Antibody Fv substitutions against a DUF402 domain-containing protein

The starting design is an antibody Fv that sits against a mostly helical surface of a bacterial DUF402 domain-containing protein. All structures and outcomes here are computed predictions, and none has been tested experimentally.

Target: MRKPETMVIHYFRPPDRRLDIEADLLYQDDEVIVTSHILCGASKPLVIEGETVIDNGYRAVFAEYRKHWHDVAKIFRPEGTEQGFTGYYADINTPSEERDDGYWTKDLFLDLWISPDRSKIVVLDEDEFAEAIGNGWITEDEARSAKAELDRLIKRFHQGSFPPALLERFS

Starting design: VH: QVQLVQSGAEVKKPGASVKVSCKASGYTSTSANIHWVRQAPGQGLEWMGEIDPAFGLTNYNEKFNTRVTMTRDTSTSTVYMELSSLRSEDTAVYYCVLSYYTGTGSLKVYWGQGTTVTVSS VL: DIQLTQSPSFLSASVGDRVTITCSASTSLEDIEWYQQKPGKAPKLLIYTTSKLQSGVPSRFSGSGSGTEFTLTISSLQPEDFATYYCHQSDDFQHTFGQGTKLEIK

Backbone model:
């Protein structure tokens, strides 16, 4: 019998945006949690070089880390389209913290997109990050951690070790 | 093209402060960092810290405790490193170093010409 | 702090020799960089991401390693290769250099 293999991810984006995501649990261990859900709540699609790569209704397979300052996802078009996989998306956030009511994370305003063939990396939302710092929505320590994580992920991408091989086990 | 130009040599007495400038221009990456690295005569390289010129975020080597301050002026594309409470062992060449990855995956690293700081009574 | 220890600290060699310099880290690293420094000059990046050769660096230079052990190899020394070599890591927010390896003419 298949039991509720779901969990709730509580996503906070300062100053006041909160999103509670009920996600299918695909895998977990002491380092990482892998989930799947249908994206919602975006005010506009992410468009890279004229192609929509993320929009409401797309499916995301996220790796959420207990000790790293990011998550990373494979993004798929809605079921029934011929080209499913559109690339990778990474959020810079606080490490996912387990509580009685699910996992909690805080968005730190930096994001990455990586092309499906892993040939391109695009840094997103740097103006939002600067705004968050200027308005005090994130602390100086949080901002420093976020920038350090961004730098680490860019370095790992060029090494060929990011996105992680773990994600390739899921579709 | 990328250029890093540092301020000129300084002679200081113990207990004083020194502020070295580095004008870094010709790059566009917001993931860029500017590091400060020093080298005492006959010694190896020592990393002092870094500043993110786009956001002003700093990360200091713990060894320098509260003696180092790094700042930036976006209007002049210049970063500064100030070292206070100078000691004779702070006599060194101080380098600013710009690093970033290109879109094609190459690491770019550019060194300033170096600024000699001499601390003597 | 992550300590980087280079071996040897000094190396005397002849033109044409094959030279290997090692860099040992106190903890596992994703990768390292190698720098060359000649007297009176700023360091020059030779190798990044452990094994990738910087543009303009001769193919006699190579890097390898993983985990805690990394090497720089010069396959056939040239007169211009006599210099001090440093490894560097930026995996941790506290960046560190190795203590340096001075390569001298025998």
């Amino acid at each position: 019998m298949r039991k509720p293999e779901t969990m709730v991810i509580h996503y906070f984006r300062p100053p006041d945006r909160r999103l509670d995501i009920e996600a299918d649990l695909l895998y977990q261990d002491d380092e990482v949690i892998v989930t799947s859900h249908i994206l919602c709540g975006a005010s506009k699609p992410l468009v890279i070089e004229g192609e929509t790569v993320i929009d409401n209704g797309y499916r995301a397979v996220f790796a959420e880390y207990r000790k790293h300052w990011h998550d990373v996802a494979k993004i798929f078009r809605p079921e029934g389209t011929e080209q499913g996989f559109t690339g990778y998306y990474a959020d810079i956030n606080t490490p996912s913290e387990e509580r009685d009511d699910g996992y909690w994370t805080k968005d730190l305003f930096l994001d990455l997109w990586i092309s499906p063939d892993r040939s391109k990396i695009v840094v997103l939302d740097e103006d939002e990050f600067a705004e968050a710092i200027g308005n005090g929505w994130i602390t100086e320590d949080e901002a420093r951690s976020a920038k350090a994580e961004l730098d680490r992920l860019i370095k790992r991408f060029h090494q060929g070790s990011f996105p992680p091989a773990l994600l390739e086990r899921f579709s | 093209q990328v250029q890093l130009v540092q301020s000129g040599a300084e002679v200081k007495k113990p207990g004083a402060s020194v502020k070295v400038s580095c004008k870094a221009s010709g790059y566009t990456s917001t993931s860029a960092n500017i590091h400060w690295v020093r080298q005492a005569p006959g010694q190896g390289l020592e990393w002092m810290g870094e500043i993110d010129p786009a956001f002003g975020l700093t990360n200091y080597n713990e060894k320098f405790n509260t003696r180092v301050t790094m700042t930036r002026d976006t209007s002049t594309s210049t970063v500064y490193m100030e070292l206070s409470s100078l000691r004779s062992e702070d006599t060194a060449v101080y380098y600013c170093v710009l690093s970033y990855y290109t879109g094609t995956g190459s690491l770019k690293v550019y060194w300033g010409q170096g600024t000699t700081v001499t601390v003597s009574s | 702090d992550i300590q980087l220890t280079q071996s040897p600290s000094f190396l005397s060699a002849s033109v044409g020799d094959r030279v290997t310099i090692t860099c040992s880290a106190s903890t596992s690293l994703e990768d390292i960089e190698w720098y060359q420094q000649k007297p009176g000059k700023a360091p020059k990046l030779l190798i990044y991401t452990t094994s990738k050769l910087q543009s303009g660096v001769p193919s006699r230079f190579s890097g390898s390693g993983s985990g805690t052990e990394f090497t720089l190899t010069i396959s056939s020394l040239q007169p211009e290769d006599f210099a001090t070599y440093y490894c560097h890591q930026s995996d941790d927010f506290q960046h560190t250099f190795g203590q340096g390896t001075k390569l001298e003419i025998k």

Residues are numbered sequentially along each chain, without an antibody numbering scheme. Heavy-chain Phe55 and Leu57 in CDR-H2 cover a patch around target Phe129, while heavy-chain Asn33 and Asp52 meet target Lys147. Farther along, heavy-chain Tyr101 lies against target Lys155 and His158, and light-chain Asp31 and Asp91 form salt bridges to that same Lys155.

Trial 1. Heavy-chain D52N replaces a CDR-H2 aspartate that rests against target Lys147 and forms a salt bridge with it. Here the substitution keeps predicted binding about steady and is not retained. The asparagine only grazes Lys147, which loses its hydrogen bond to heavy-chain Asn33 but gains one to the backbone of heavy-chain Ser31. The salt bridge appears dispensable.

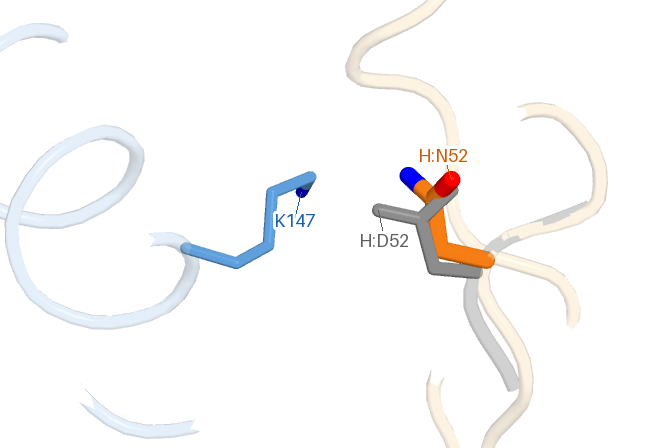
Heavy-chain D52N beside target Lys147, with the old side chain in gray, the new one in orange and the target in blue. Each close-up shows one of several predicted models, with close polar atoms joined by dashes; only those that persist from model to model count as bonds in the text.

Trial 2. Heavy-chain Y101K replaces the CDR-H3 tyrosine lying against target Lys155 and His158. This variant loses predicted affinity and is dropped. The lysine still touches Lys155 but gives up His158. Heavy-chain Asn33 also loses its hydrogen bonds to the target, and heavy-chain Leu57 its contact with target Lys147. Losing the ring and placing a positive charge beside Lys155 could both contribute.

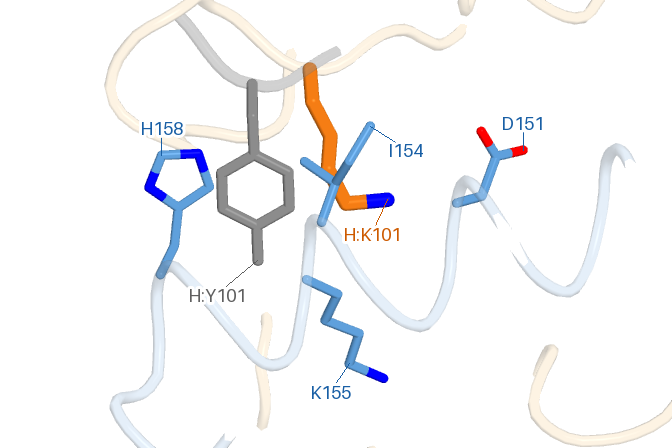
Heavy-chain Y101K with target Asp151, Ile154, Lys155 and His158.

Trial 3. Heavy-chain T30H and L57Y come together with light-chain D91Q. Beforehand, Thr30 hydrogen-bonds to target Glu126, Leu57 contacts target Phe129, Ala143 and Lys147, and Asp91 pairs with target Lys155. The predicted outcome is a far less stable complex, so the starting design stays. The Fv can no longer be placed reliably. Crowding by the tyrosine or lost polar bonds are plausible causes, but no single substitution can be blamed.

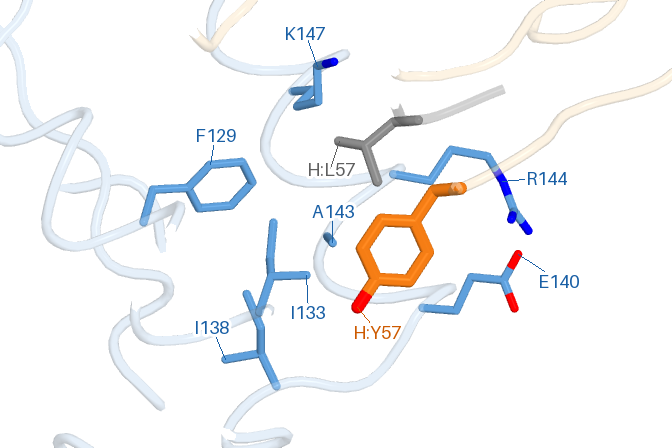
Heavy-chain L57Y among target residues including Phe129, Ile133, Ala143 and Lys147.

Trial 4. Heavy-chain N33F replaces the CDR-H1 asparagine that hydrogen-bonds to target Lys147 and Asp151. Within the binder, this change sharply decreases predicted affinity and is rejected. The modelled placement is too uncertain to read contacts from. A bulky ring with no hydrogen-bonding groups probably fits poorly against these charged residues.

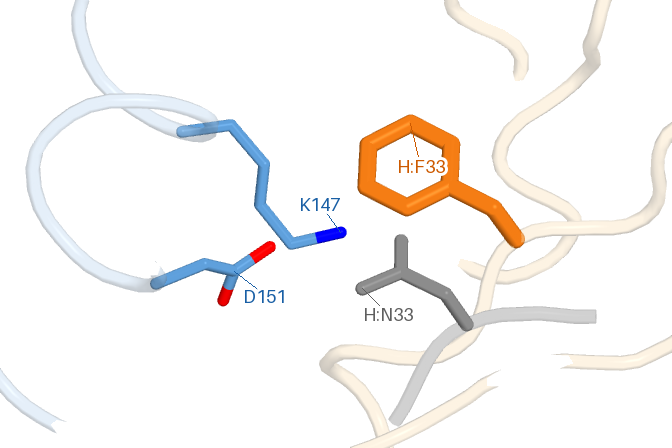
Heavy-chain N33F with target Lys147 and Asp151.

Trial 5. Heavy-chain F55I replaces the ring covering target Glu126, Phe129 and Ala130. The effect on predicted binding is roughly neutral, and Phe55 stays. Isoleucine keeps only the Phe129 contact, heavy-chain Leu57 trades target Phe129 for Arg144, and heavy-chain Asn33 loses its bond to target Asp151. The contacts do not explain why these losses cost so little.

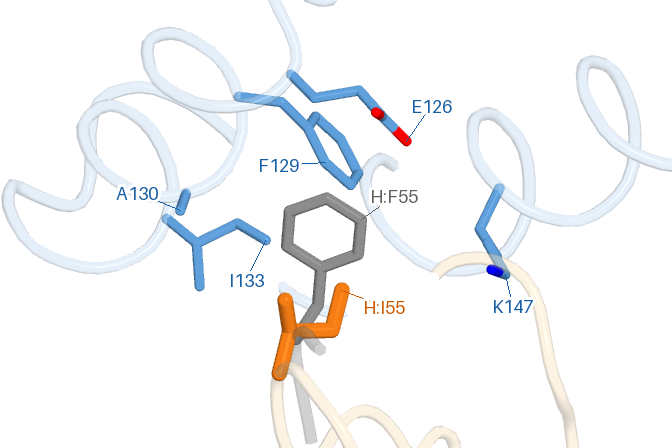
Heavy-chain F55I near target Glu126, Phe129 and Ala130.

Trial 6. Heavy-chain T102L alters a CDR-H3 threonine that only brushes target His158. If it is made, the binder is expected to bind about equally well, so it is left out. Leucine is just as peripheral, apparently finding little surface to bury against.

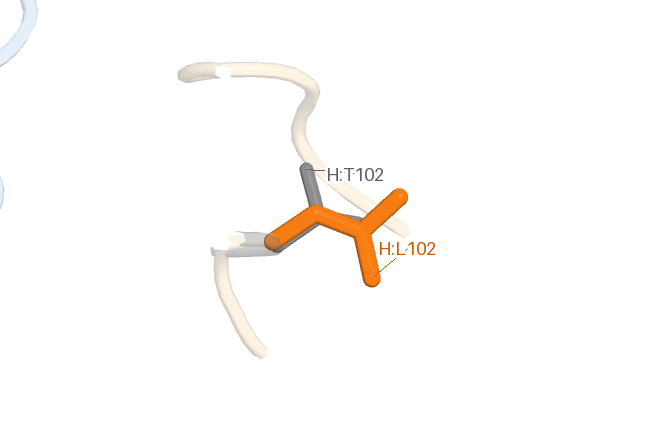
Heavy-chain T102L, with no target residue near enough to draw.

Trial 7. Heavy-chain D52S replaces the aspartate paired with target Lys147. Here the substitution raises predicted binding greatly, giving the best design so far. Serine hardly reaches Lys147, but backbone hydrogen bonds appear from heavy-chain Ser31 to that lysine and from heavy-chain Thr102 to target His158. Asparagine also removes the charge without this benefit, so the smaller size may be what lets Lys147 reach Ser31 while staying bonded to heavy-chain Asn33.

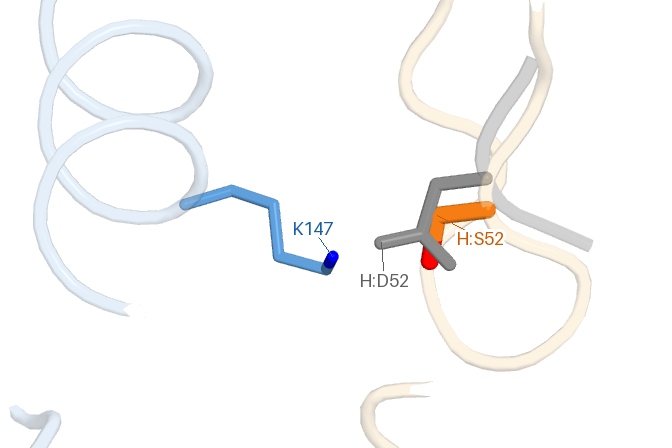
Heavy-chain D52S beside target Lys147.

Trial 8. Light-chain F93L replaces a CDR-L3 ring resting on target Ala148. The variant roughly keeps the predicted affinity of the D52S design and is not adopted. Leucine makes only glancing contact with target Ala148 and Arg152, and the backbone bond from heavy-chain Thr102 to target His158 disappears. Neither that bond nor the ring seems essential.

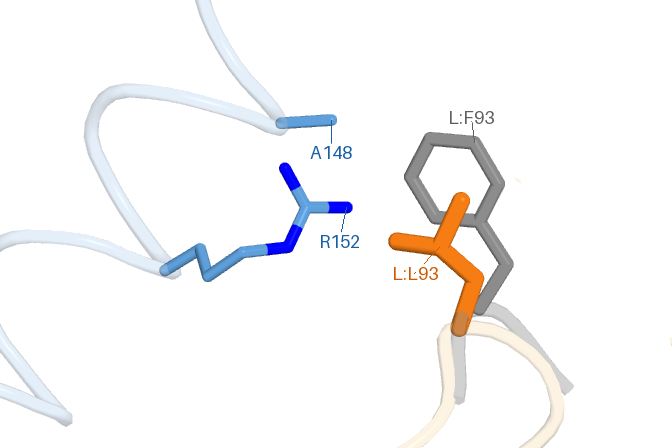
Light-chain F93L with target Ala148 and Arg152.

Trial 9. Heavy-chain T104Q changes a CDR-H3 threonine that skims target Ser119 and His158. The computed outcome is a complex of about the same stability, and threonine stays. Glutamine finds no consistent partner, which suggests that this position contributes little.

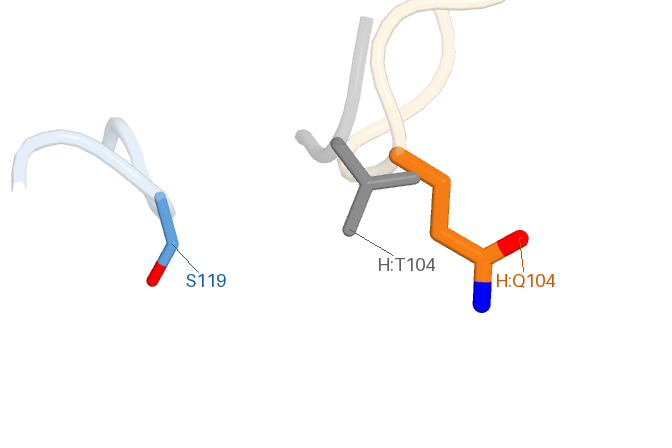
Heavy-chain T104Q near target Ser119.

Trial 10. Heavy-chain S31E replaces the CDR-H1 serine whose backbone bonds to target Lys147. Within the binder, this change hardly alters predicted affinity and is set aside. Glutamate preserves the backbone bond and reaches target Ile154, but brings its negative charge close to target Glu126. Repulsion may cancel the added packing.

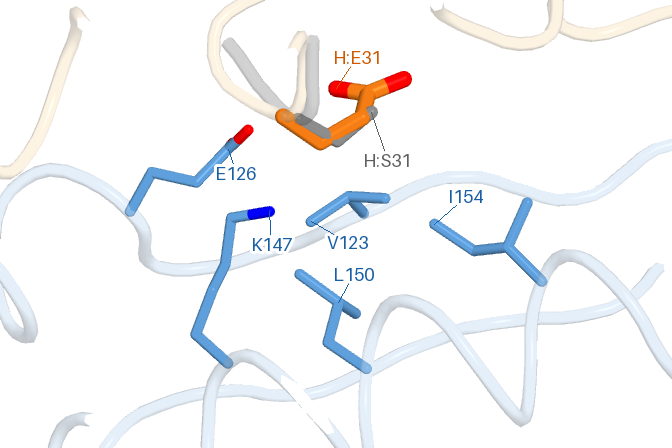
Heavy-chain S31E near target Glu126, Lys147 and Ile154.

Trial 11. Heavy-chain S31T adds a methyl group to that same serine, whose contact is the backbone bond to target Lys147. The effect on predicted binding is favorable, and S31T joins D52S in the best design so far. Threonine keeps the bond and nestles against target Val123 and Ile154. It probably gains nonpolar contact without paying glutamate's charge penalty.

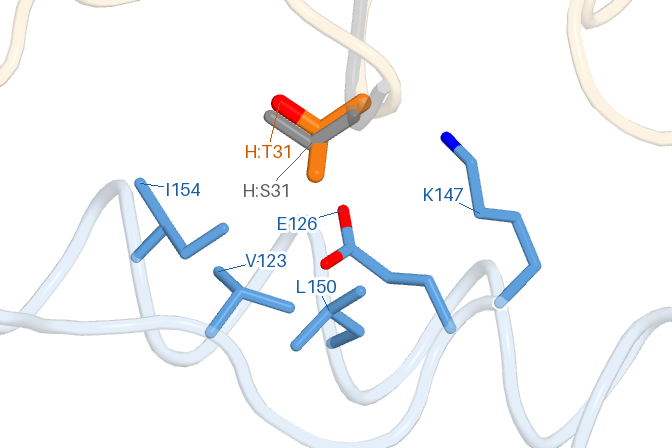
Heavy-chain S31T near target Val123, Lys147 and Ile154.

Trial 12. Heavy-chain L57T and G105K are combined with light-chain F93Y. At this stage Leu57 contacts target Phe129, Ile133, Ala143 and Lys147, Gly105 in CDR-H3 grazes target His158, and Phe93 rests on target Ala148. With these made, the binder is expected to bind about equally well, and none is kept. Threonine holds only Ala143, while tyrosine stays on Ala148. Lysine bonds to the backbone of target Arg118 and lies along target Phe157 and His158. Heavy-chain Glu50 also ends up near the like-charged target Asp151. Gains at position 105 may offset losses elsewhere.

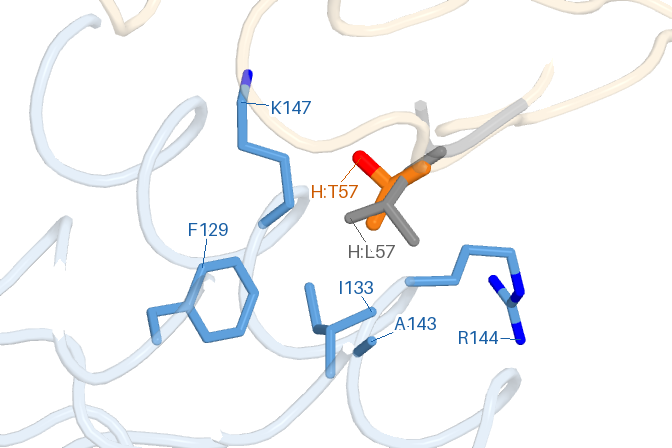
Heavy-chain L57T near target Phe129, Ile133 and Ala143.

Trial 13. Light-chain D31Y replaces a CDR-L1 aspartate that pairs with target Lys155 and both touches and hydrogen-bonds to target Gln159. Here predicted binding holds about steady, so aspartate remains. Tyrosine lies against both residues and bonds to target Ser161, while light-chain Thr49 gains contact with Lys155 and a bond to Gln159. However, Lys155 also loses its salt bridge to light-chain Asp91, and heavy-chain Thr31 leaves target Ile154. It looks like an even trade.

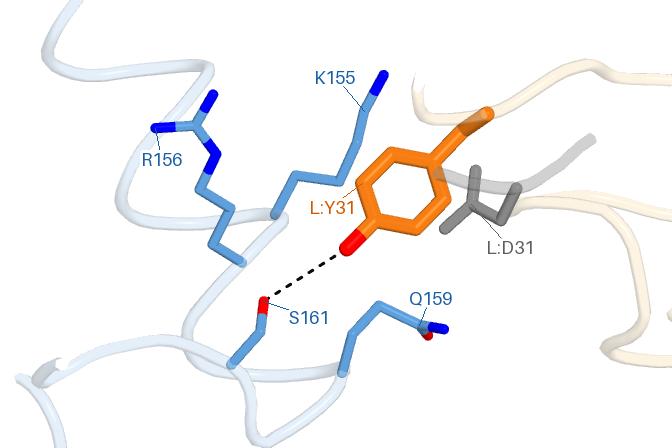
Light-chain D31Y with target Lys155, Arg156, Gln159 and Ser161.

Trial 14. Light-chain F93L again removes the ring on target Ala148, now with heavy-chain S31T present. The variant has much the same predicted affinity as the best design so far and is not carried forward. Leucine scarcely reaches Ala148, again suggesting that this contact matters little.

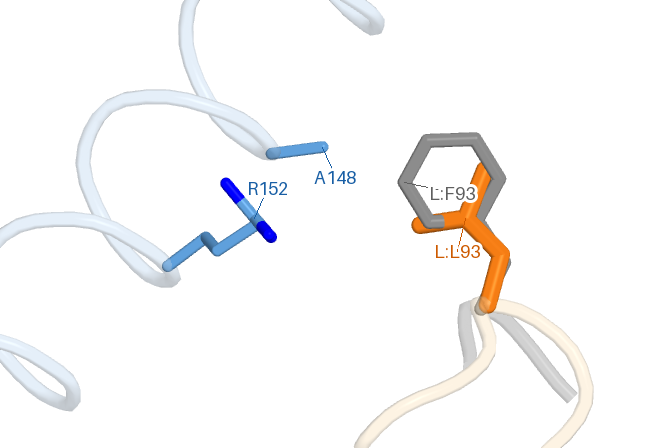
Light-chain F93L beside target Ala148 and Arg152.

Trial 15. Heavy-chain A54R and L57I accompany light-chain F93L. Ala54 in CDR-H2 has no consistent target contact, Leu57 covers target Phe129, Ile133, Ala143 and Lys147, and Phe93 meets target Ala148. The predicted outcome is a more stable complex, and all three enter the best design so far. Arginine forms a salt bridge with target Asp127. Isoleucine keeps leucine's partners and adds target Arg144, which light-chain Leu93 and heavy-chain Asn59 now touch too. Heavy-chain Thr31 loses target Val123, and light-chain Ser90 loses its bond to target Lys155. Since F93L alone is neutral, the new salt bridge and the packing around Arg144 are plausible causes, but their shares cannot be separated.

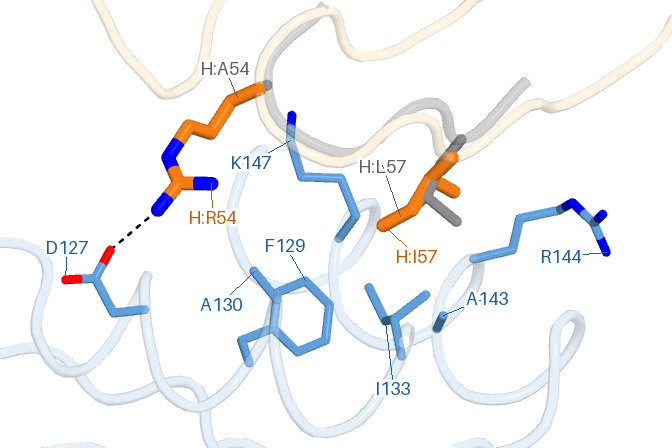
Heavy-chain L57I and A54R near target Asp127, Phe129, Ile133 and Arg144.

Trial 16. Heavy-chain T102Y puts a ring in place of the threonine at the fringe of target His158. Within the binder, this change leaves predicted affinity essentially unaltered and is not kept. Tyrosine makes no lasting target contact, so, as with leucine, the extra bulk seems to go unused.

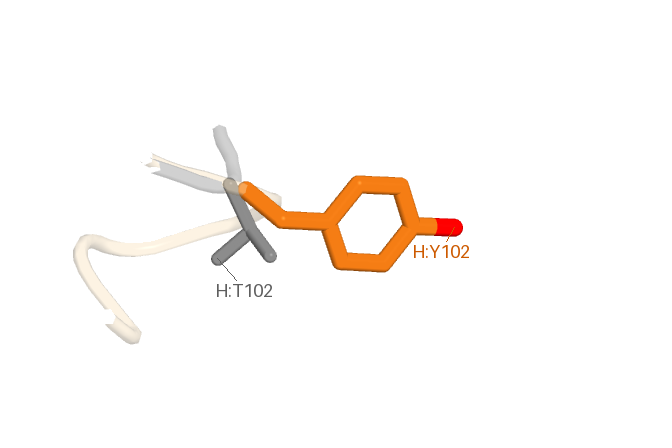
Heavy-chain T102Y, with no target residue within drawing range.

Trial 17. Heavy-chain T30Y, I57V and Y101F are made together. Thr30 bonds to target Glu126, Ile57 spans target Phe129, Ile133, Ala143, Arg144 and Lys147, and Tyr101 lies against target Lys155 and His158. Their joint effect on predicted binding is about neutral, and none is adopted. Tyr30 touches target Val123 and Glu126 and bonds to the Val123 backbone, valine gives up Ile133 and Lys147, and Phe101 keeps tyrosine's partners. Light-chain Ser90 regains its bond to Lys155, while light-chain Glu30 loses a salt bridge to target Arg156. Gains and losses may balance, and the ring at 101 appears to matter more than its hydroxyl.

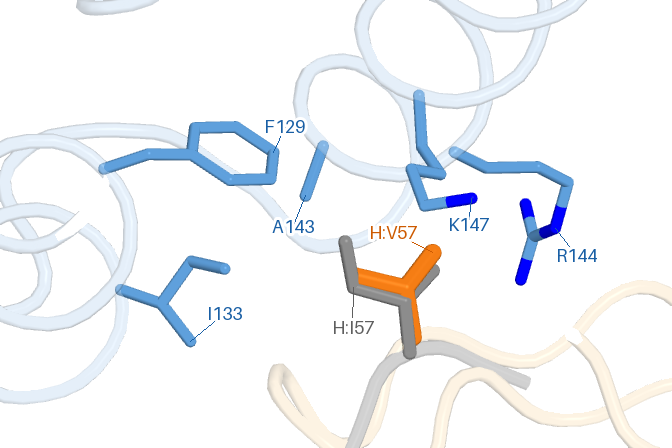
Heavy-chain I57V with target Phe129, Ile133, Ala143, Arg144 and Lys147.

The best design overall comes from trial 15 and is predicted to bind far better than the start. It carries heavy-chain S31T, D52S, A54R and L57I, plus light-chain F93L.

Final design: VH: QVQLVQSGAEVKKPGASVKVSCKASGYTSTTANIHWVRQAPGQGLEWMGEISPRFGITNYNEKFNTRVTMTRDTSTSTVYMELSSLRSEDTAVYYCVLSYYTGTGSLKVYWGQGTTVTVSS VL: DIQLTQSPSFLSASVGDRVTITCSASTSLEDIEWYQQKPGKAPKLLIYTTSKLQSGVPSRFSGSGSGTEFTLTISSLQPEDFATYYCHQSDDLQHTFGQGTKLEIK

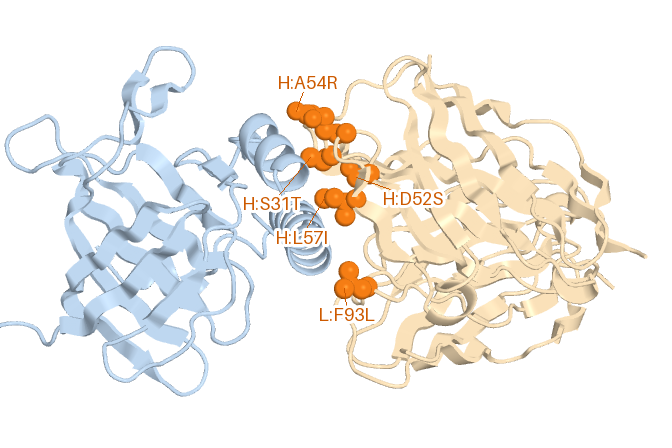
The final complex, with the target in pale blue, the binder in pale orange and side chains that differ from the start as orange spheres.

Against this target, the predictions favor compact polar residues around its Lys147. On the heavy chain, that means serine at 52, asparagine at 33 to bond with target Lys147 and Asp151, and threonine at 31 to combine a backbone bond with packing against target Ile154. The patch around target Phe129 suits hydrophobic residues at heavy-chain 55 and 57. Isoleucine at 57, arginine at heavy-chain 54 facing target Asp127, and leucine at light-chain 93 are favored as a set.

At target Lys155 and His158, the predictions favor an aromatic ring at heavy-chain 101. Light-chain aspartates at 31 and 91 complement the lysine, though tyrosine serves about as well at 31. The things to avoid are a bulky ring at heavy-chain 33, lysine at heavy-chain 101, and the combination of heavy-chain T30H and L57Y with light-chain D91Q. The larger side chains tried at heavy-chain 102 and 104 bring no predicted benefit.